Interviewer: The target is a pseudouridine synthase RsuA/RluA-like domain-containing protein from Triticinae, possibly just one domain of it.

Target sequence: MAGALAGAGIVWQTPANPPEAQDYIFRNGRRYVRPYYFEFISHAKNRWAGKTIVDLFTDEFKGRPREYYVHAVKCGRLQVDEQMVHADYIVKSSQKISHFLHRHEPPVLGGNIVILQNEVDVVTVCKPASVPVHPCGQYRKNTVVGIMEAEHGLTPLFRILCFS

Starting minibinder sequence: EIPQFFILSKGSGNPPKRITASKDGVDFTFDSPRGTRTIRVPKELARRDAREYLREHGDDDDDDAQAAFARRLLRVIEDSD

Structure prediction before any mutation:
């Protein structure tokens, strides 16, 4: 049976899809990201091998209850190597694990990221508090690197050093 | 509340291939079309930043290029001590 992922008209974004300026909404001094459908991709670490897919996600990604992951596996929103699996499936090292979800990133302070110096090899910026530099947790577009790409066309960027 | 400053390498310099350390600091060296450039930062600043990154993000994430960079940076610093 085809999973929920085959729903007509849904466009799933991946980390390769660039953030764009229209992805952001500014409201009440905060920057919001328009919700979007996203494929979260992980490659199984050596220490993850031997756990069931449900146990793995319950232990490693605590933002959702175990029942969520049981349902996600059954409906195909959690897949291993692009295949639906049973909830008891035992993960192996280096397998590709996909979690398909409707992504709502938390807002951040709406202040500008200030470019202090923009050179051939490096860019130096000052960021507001609360804005992560690189994708982490619930943040992907609402990050310094995401905003710099969307608003200034600067990509790819790699964090060298943070200082106060 | 405290402003944070970030040095971010662009495209062809990701991550810098040469990192050296001495009593004078840590040097990040970039090759660019206009020649070789070096950026020097204080050694203790680099050490603290790398340690904090690894503390927050854990160890042994094979896919985390930032963690690999932080570990390499610490190794270079320690070898210079």
């Amino acid at each position: 049976m085809a999973g929920a992922l085959a729903g007509a008209g849904i466009v799933w974004q991946t980390p390769a899809n660039p953030p764009e300026a229209q992805d952001y909404i500014f409201r009440n001094g905060r920057r919001y990201v328009r919700p979007y459908y996203f494929e979260f991709i992980s490659h199984a670490k050596n220490r993850w091998a031997g756990k069931t897919i449900v146990d793995l996600f319950t232990d490693e990604f605590k933002g959702r209850p175990r029942e969520y992951y049981v349902h996600a596996v059954k409906c195909g929103r959690l897949q291993v190597d692009e295949q639906m699996v049973h909830a008891d499936y035992i993960v192996k090292s280096s397998q590709k694990i996909s979690h398909f979800l409707h992504r709502h990133e938390p807002p951040v302070l709406g202040g500008n990221i200030v470019i202090l110096q923009n050179e051939v090899d490096v860019v130096t910026v000052c960021k507001p508090a609360s804005v992560p530099v690189h994708p982490c947790g619930q943040y992907r577009k609402n990050t310094v690197v995401g905003i710099m790409e969307a608003e200034h066309g600067l990509t790819p960027l790699f964090r060298i050093l943070c200082f106060s | 509340e405290i402003p944070q400053f970030f040095i971010l390498s662009k495209g062809s310099g990701n991550p810098p291939k040469r990192i050296t350390a001495s009593k004078d600091g840590v040097d990040f060296t970039f090759d660019s079309p206009r020649g070789t450039r070096t950026i020097r930062v204080p050694k203790e600043l680099a050490r603290r930043d790398a340690r904090e990154y690894l503390r927050e993000h854990g160890d042994d994430d094979d896919d985390d290029a930032q963690a690999a960079f932080a570990r390499r940076l610490l190794r270079v610093i320690e070898d210079s001590d």

Designer: The structures and binding changes we discuss are a computer model's predictions, not observations.

Interviewer: The first variant puts Q4->E and F5->N into the binder's first strand. I'm curious whether that leaves the target bound more firmly than the starting design does.

Designer: Yes, more firmly, by the prediction. Q4 hydrogen-bonds to target K127, and E4 makes that a salt bridge while keeping the backbone pairing. The smaller N5 gives up the ring's contacts with target C126 and S164 but still touches L116 and F163. The new charge pair may explain the gain, though the mutations come together. Both carry forward into the best design so far.

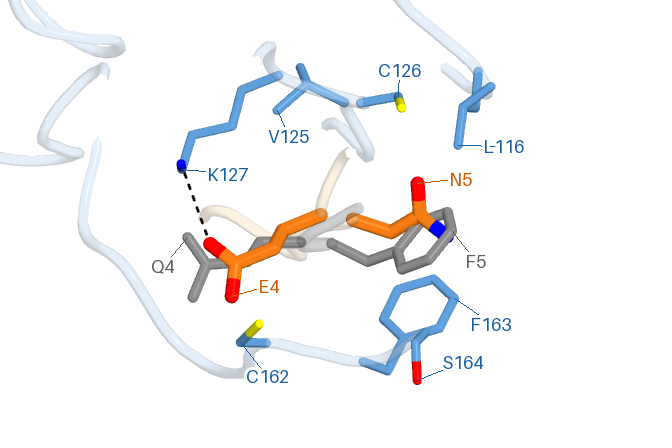
F5->N and Q4->E near target K127 and F163, with old side chains in gray, new ones in orange and target residues in blue. Each close-up shows one of several predicted models, with close polar atoms joined by dashes; the text follows the consensus of the predictions, so the two can differ.

Interviewer: Do F6->M, L8->F and S9->A, on the same strand, impair binding?

Designer: No, they are predicted to improve it. F8 reaches target V133, V144 and V145, which leucine does not, suggesting that the ring fills a hydrophobic pocket more completely. M6 trades side-chain contact with target K127 for V125, and A9 sits against target I160 as serine does. No mutation can take the credit alone, and all three join the best design so far.

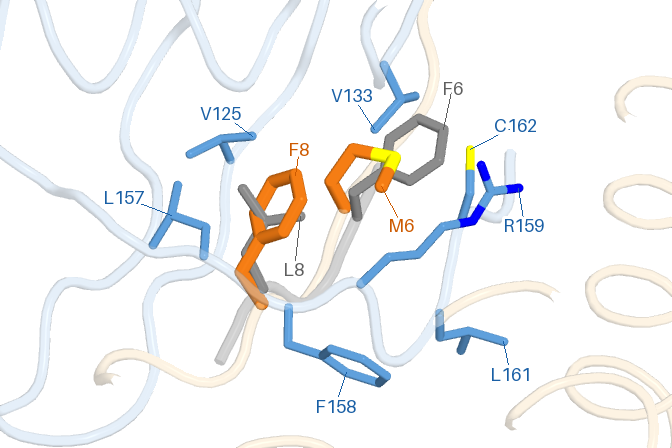
L8->F and F6->M beside target V125, V133, L157 and R159.

Interviewer: What do A9->F and R37->Y do to the strength of the complex?

Designer: They weaken it greatly in the model. R37, on the binder's fourth strand, forms salt bridges with target E119 and D121, whereas neutral tyrosine offers only a hydrogen bond to D121. F9 adds contact with target F158, but binder P15 loses its own contact there. Lost charge pairing and crowding could both contribute. Neither mutation is kept.

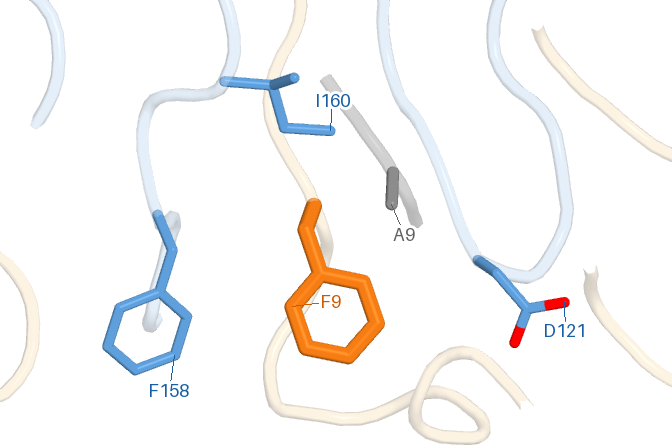
A9->F near target D121, F158 and I160, with the old binder laid onto the new pose.

Interviewer: Do E4->L, F8->L and A9->E help or hurt?

Designer: They hurt predicted binding, so we drop them. L4 still touches target K127 but cannot form the salt bridge. L8 falls short of target V133, V144 and V145, and E9 puts a charge beside the hydrophobic target residue I160. Each is a plausible cost.

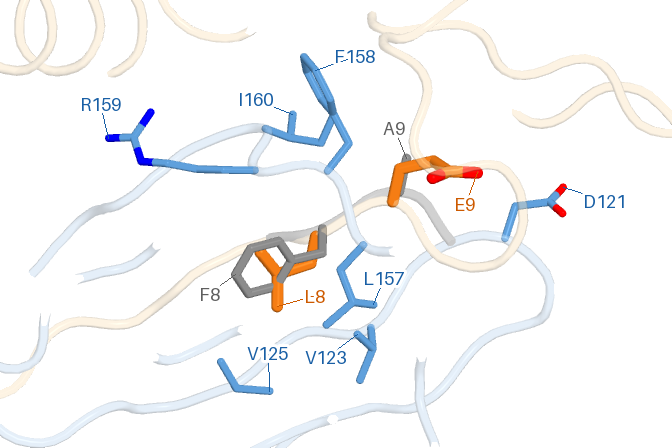
F8->L and A9->E among target V123, V125, L157 and I160.

Interviewer: Would K10->E, F28->M and F69->L hold the target more firmly than the best design so far?

Designer: No, less firmly, according to the model. K10, at the end of the first strand, hydrogen-bonds to target N118 and the backbone of E119. Glutamate loses those bonds and brings a negative charge close to target D121, so repulsion is a likely factor. M28 in the third strand and L69 in the second helix still touch target I160 and F158, respectively. The variant is set aside.

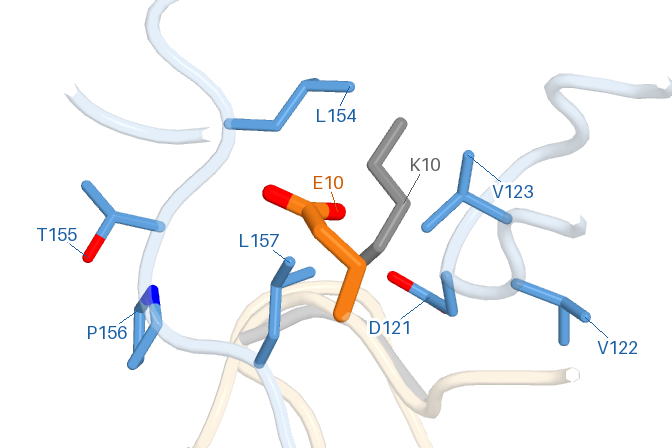
K10->E near target D121, V122 and L157.

Interviewer: Is binding impaired by F8->V, R37->Y and D62->S?

Designer: Yes, severely, the model predicts. Valine keeps the backbone pairing with target V123 but is too short to reach V133, V144 and V145. Y37 again gives up the salt bridges to target E119 and D121. Binder D62, in a loop, only grazes target K45, and serine makes no lasting contact. I suspect the first two mutations, but none is retained.

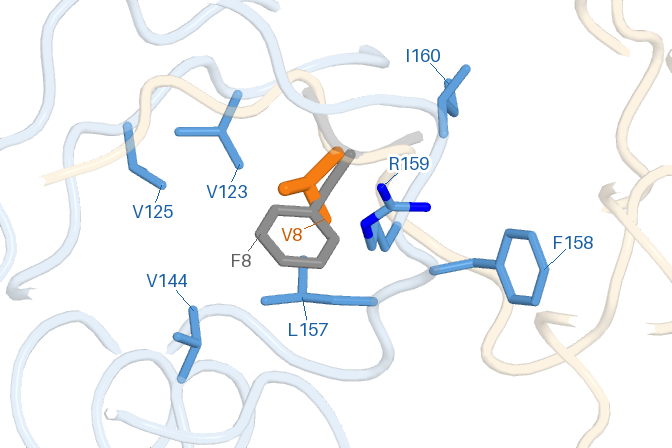
F8->V with target V123, V144, L157 and F158.

Interviewer: How do M6->E and L45->F affect the strength of the complex?

Designer: The computed complex is far weaker, and both are discarded. E6 gains a salt bridge with target R159, but it also places a charge against target V125 and V133, where methionine is a natural fit. The cost of stripping water from that carboxylate may outweigh the pairing. In the binder's first helix, L45 touches target L161 and F163, while F45 keeps only F163.

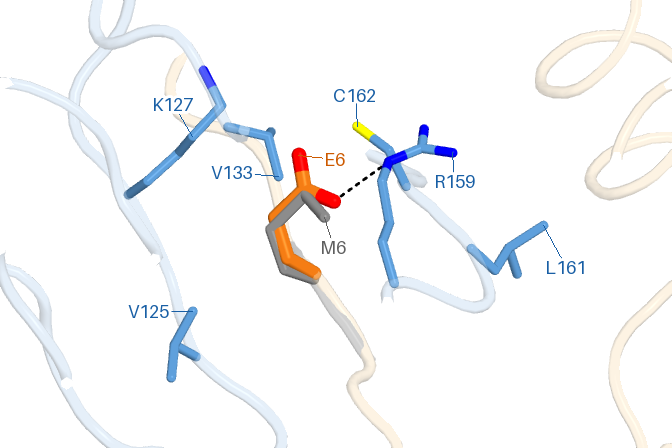
M6->E beside target V125, K127, V133 and R159.

Interviewer: Take E4->Y, K10->Y and I39->P. Help or hurt?

Designer: They hurt predicted binding badly. Y4 adds contact with target F163 and S164 but forfeits its salt bridge to K127. Y10 leaves target N118 and E119 and lies against L154 and L157. P39 loses isoleucine's contact with target V122, and proline, lacking a backbone NH, may also disturb the binder's fourth strand. We keep none of them.

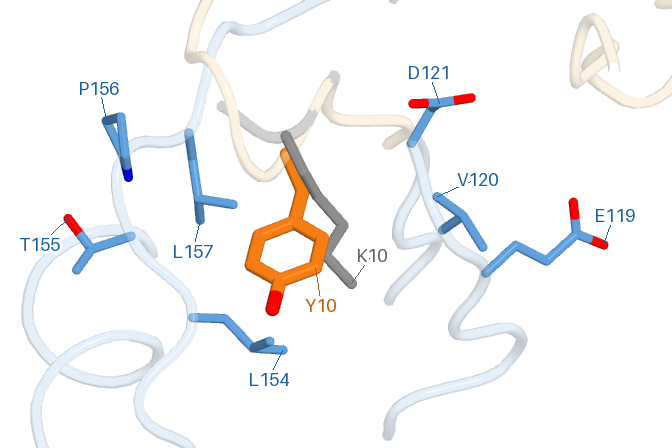
K10->Y near target E119, D121, L154 and L157.

Interviewer: I wonder whether S12->Y and D61->I, both in binder loops, tighten the hold on the target.

Designer: No, it is predicted to be about as firm. S12 only brushes target P156. Y12 hydrogen-bonds to the backbone of target V120, while binder K10 loses contact with that residue, so the changes may cancel. Position 61 has no steady target contact with either side chain. The best design so far stays as it is.

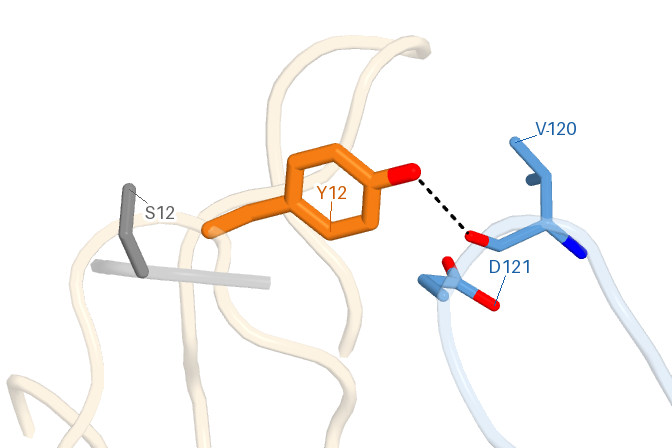
S12->Y near target V120 and D121, with the old binder laid onto the new pose.

Interviewer: Do P3->W, P15->M and Q66->K impair binding?

Designer: Yes, modelled binding suffers. Near the binder's N terminus, W3 settles against target C126, K127 and P128, which proline scarcely touches. M15, in a loop, keeps proline's contact with target F158. In the second helix, however, Q66 touches target H134, F158 and R159 and hydrogen-bonds to the R159 backbone, while K66 retains only H134. That loss may outweigh the tryptophan's added surface. All three are left behind.

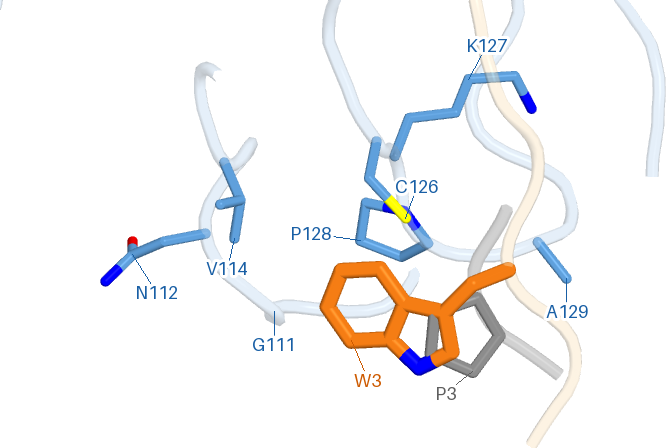
P3->W beside target C126, K127 and P128.

Interviewer: What happens to the complex with F30->I, L45->Y and D49->M?

Designer: It weakens sharply in the prediction. D49, in the first helix, forms a salt bridge with target R159 and a hydrogen bond to the C162 backbone. Methionine merely rests against R159. Y45 picks up a bond to that backbone but loses leucine's contacts with target L161 and F163. In the third strand, I30 touches target D121 and I160 instead of V122. The missing salt bridge is one likely cause, and the variant is dropped.

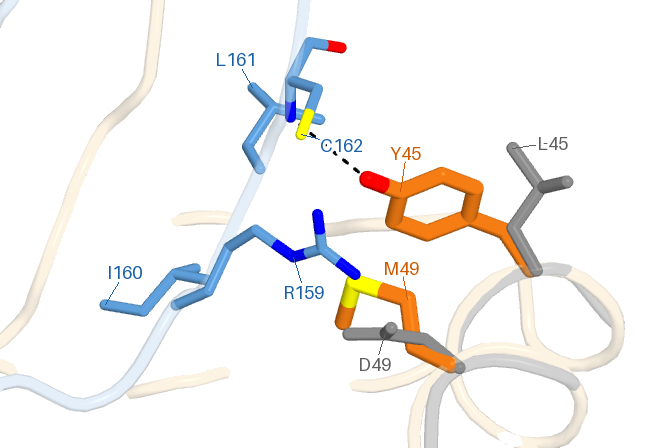
D49->M and L45->Y near target R159, L161 and C162, with the old binder laid onto the new pose.

Interviewer: Do E4->W and I7->L help or hurt?

Designer: They are expected to hurt, so neither stays. Like tyrosine, W4 covers more target surface but cannot pair its way into a salt bridge with K127. L7 keeps the backbone bonds to target I160 and L161, yet its side chain leaves L161 and F163 and meets V122. Isoleucine's branching close to the backbone also favors strands, which could matter here.

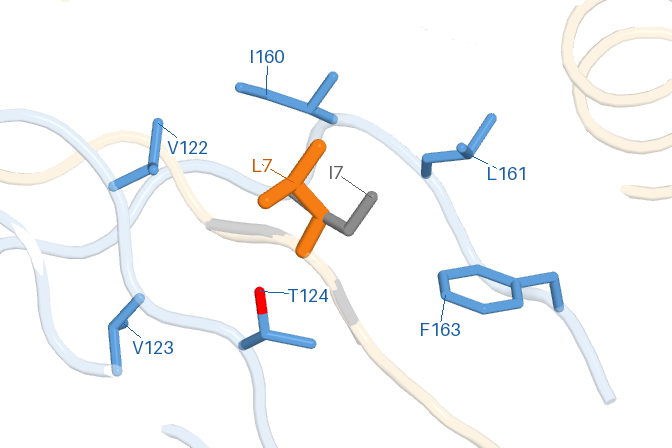
I7->L among target V122, I160, L161 and F163.

Interviewer: Would F8->Y, A9->R and Q66->E bind the target more firmly than the best design so far?

Designer: No, the prediction is far less firmly. Y8 still reaches target V144 and V145 and hydrogen-bonds to the V133 backbone, but its hydroxyl may be costly to bury. R9 reaches target F158 and, as with F9, binder P15 loses contact there. E66 keeps the bond to the target's R159 backbone and adds one to H134. The contacts don't clearly explain so large a drop. None carries forward.

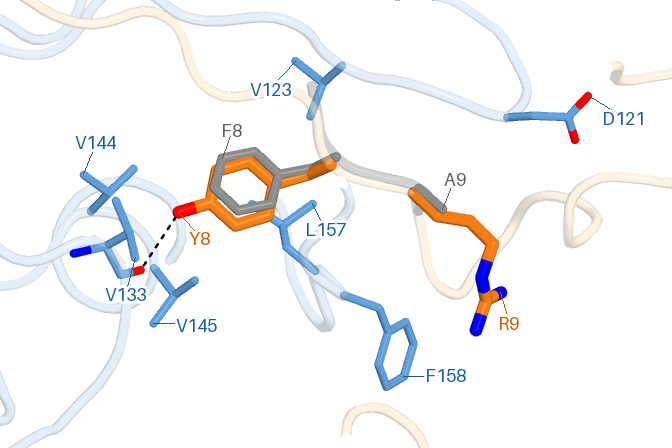
F8->Y and A9->R with target V133, V144, V145 and F158.

Interviewer: Is binding impaired by D49->I and D61->N?

Designer: Yes, heavily, in the model, and both are rejected. I49 still touches target L161 and C162 but loses the salt bridge to R159 and the hydrogen bond to the C162 backbone. Binder position 61 again has no steady contact, and its earlier mutation came with little net change. That points to D49, although it is never mutated alone.

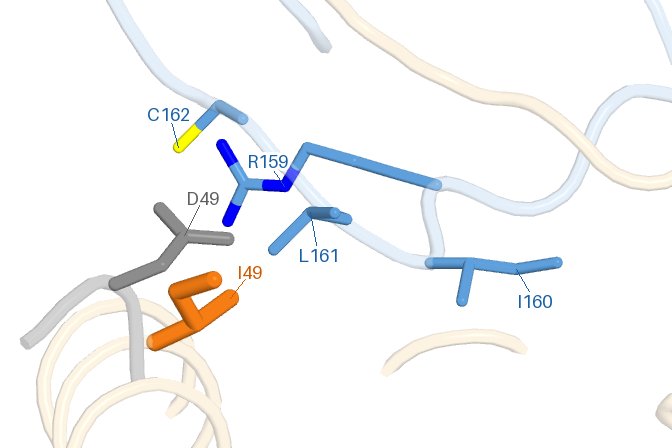
D49->I beside target R159, L161 and C162.

Interviewer: What do I7->Y and V41->Q do to the strength of the complex?

Designer: They weaken the modelled complex greatly. Y7 keeps the backbone pairing and reaches target V122 and T124, but loses side-chain contact with L161, as L7 does. Q41, on the fourth strand, still touches target L161, now with a polar amide in place of a hydrophobic group. Both mutations may spoil the fit around that leucine, and neither is kept.

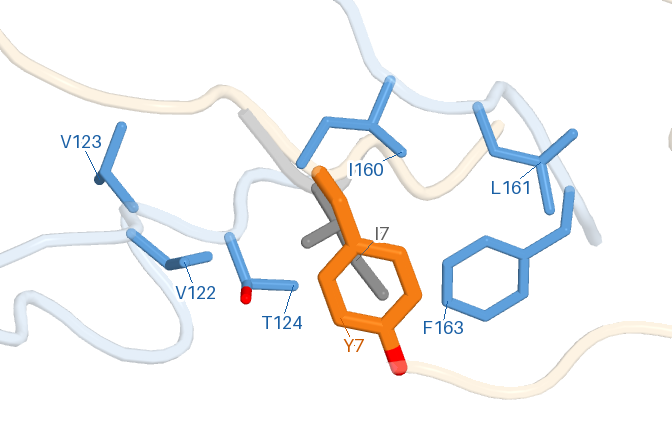
I7->Y among target V122, T124, I160, L161 and F163.

Interviewer: Which design comes out best overall?

Designer: The second variant, carrying Q4->E, F5->N, F6->M, L8->F and S9->A. Its predicted binding is far better than the starting design's, and the model is confident about its interface.

Final sequence: EIPENMIFAKGSGNPPKRITASKDGVDFTFDSPRGTRTIRVPKELARRDAREYLREHGDDDDDDAQAAFARRLLRVIEDSD

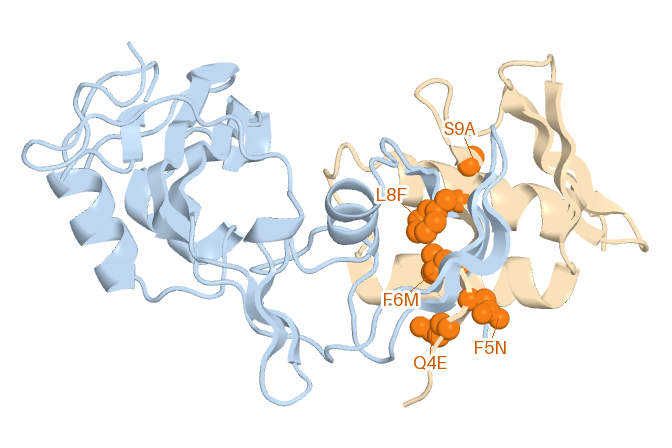
The whole final complex, with the target pale blue, the binder pale orange and side chains that differ from the start as orange spheres.

Interviewer: So what does this target want from a binder?

Designer: The predictions favor a binder strand, positions 4 to 10, whose backbone pairs with the target on both sides, along D121 to K127 and F158 to F163. Its core is hydrophobic: methionine at 6, isoleucine at 7, and phenylalanine at 8 reaching target V133, V144 and V145, with a small residue at 9.

Around that core they favor complementary charges: binder E4 with target K127, binder K10 and R37 by the acidic E119 and D121, and binder D49 with target R159. Aliphatic residues at binder positions 39, 41 and 45 cover target V122, L161 and F163, and binder Q66 bonds to the target's R159 backbone. Binder loop positions 12 and 61 look tolerant.

Because the mutations always come in groups, each preference is an inference. Still, the predictions argue against trading salt bridges for bulk, shrinking F8, enlarging A9, putting charged or polar groups into the hydrophobic core, and placing an acid beside target D121.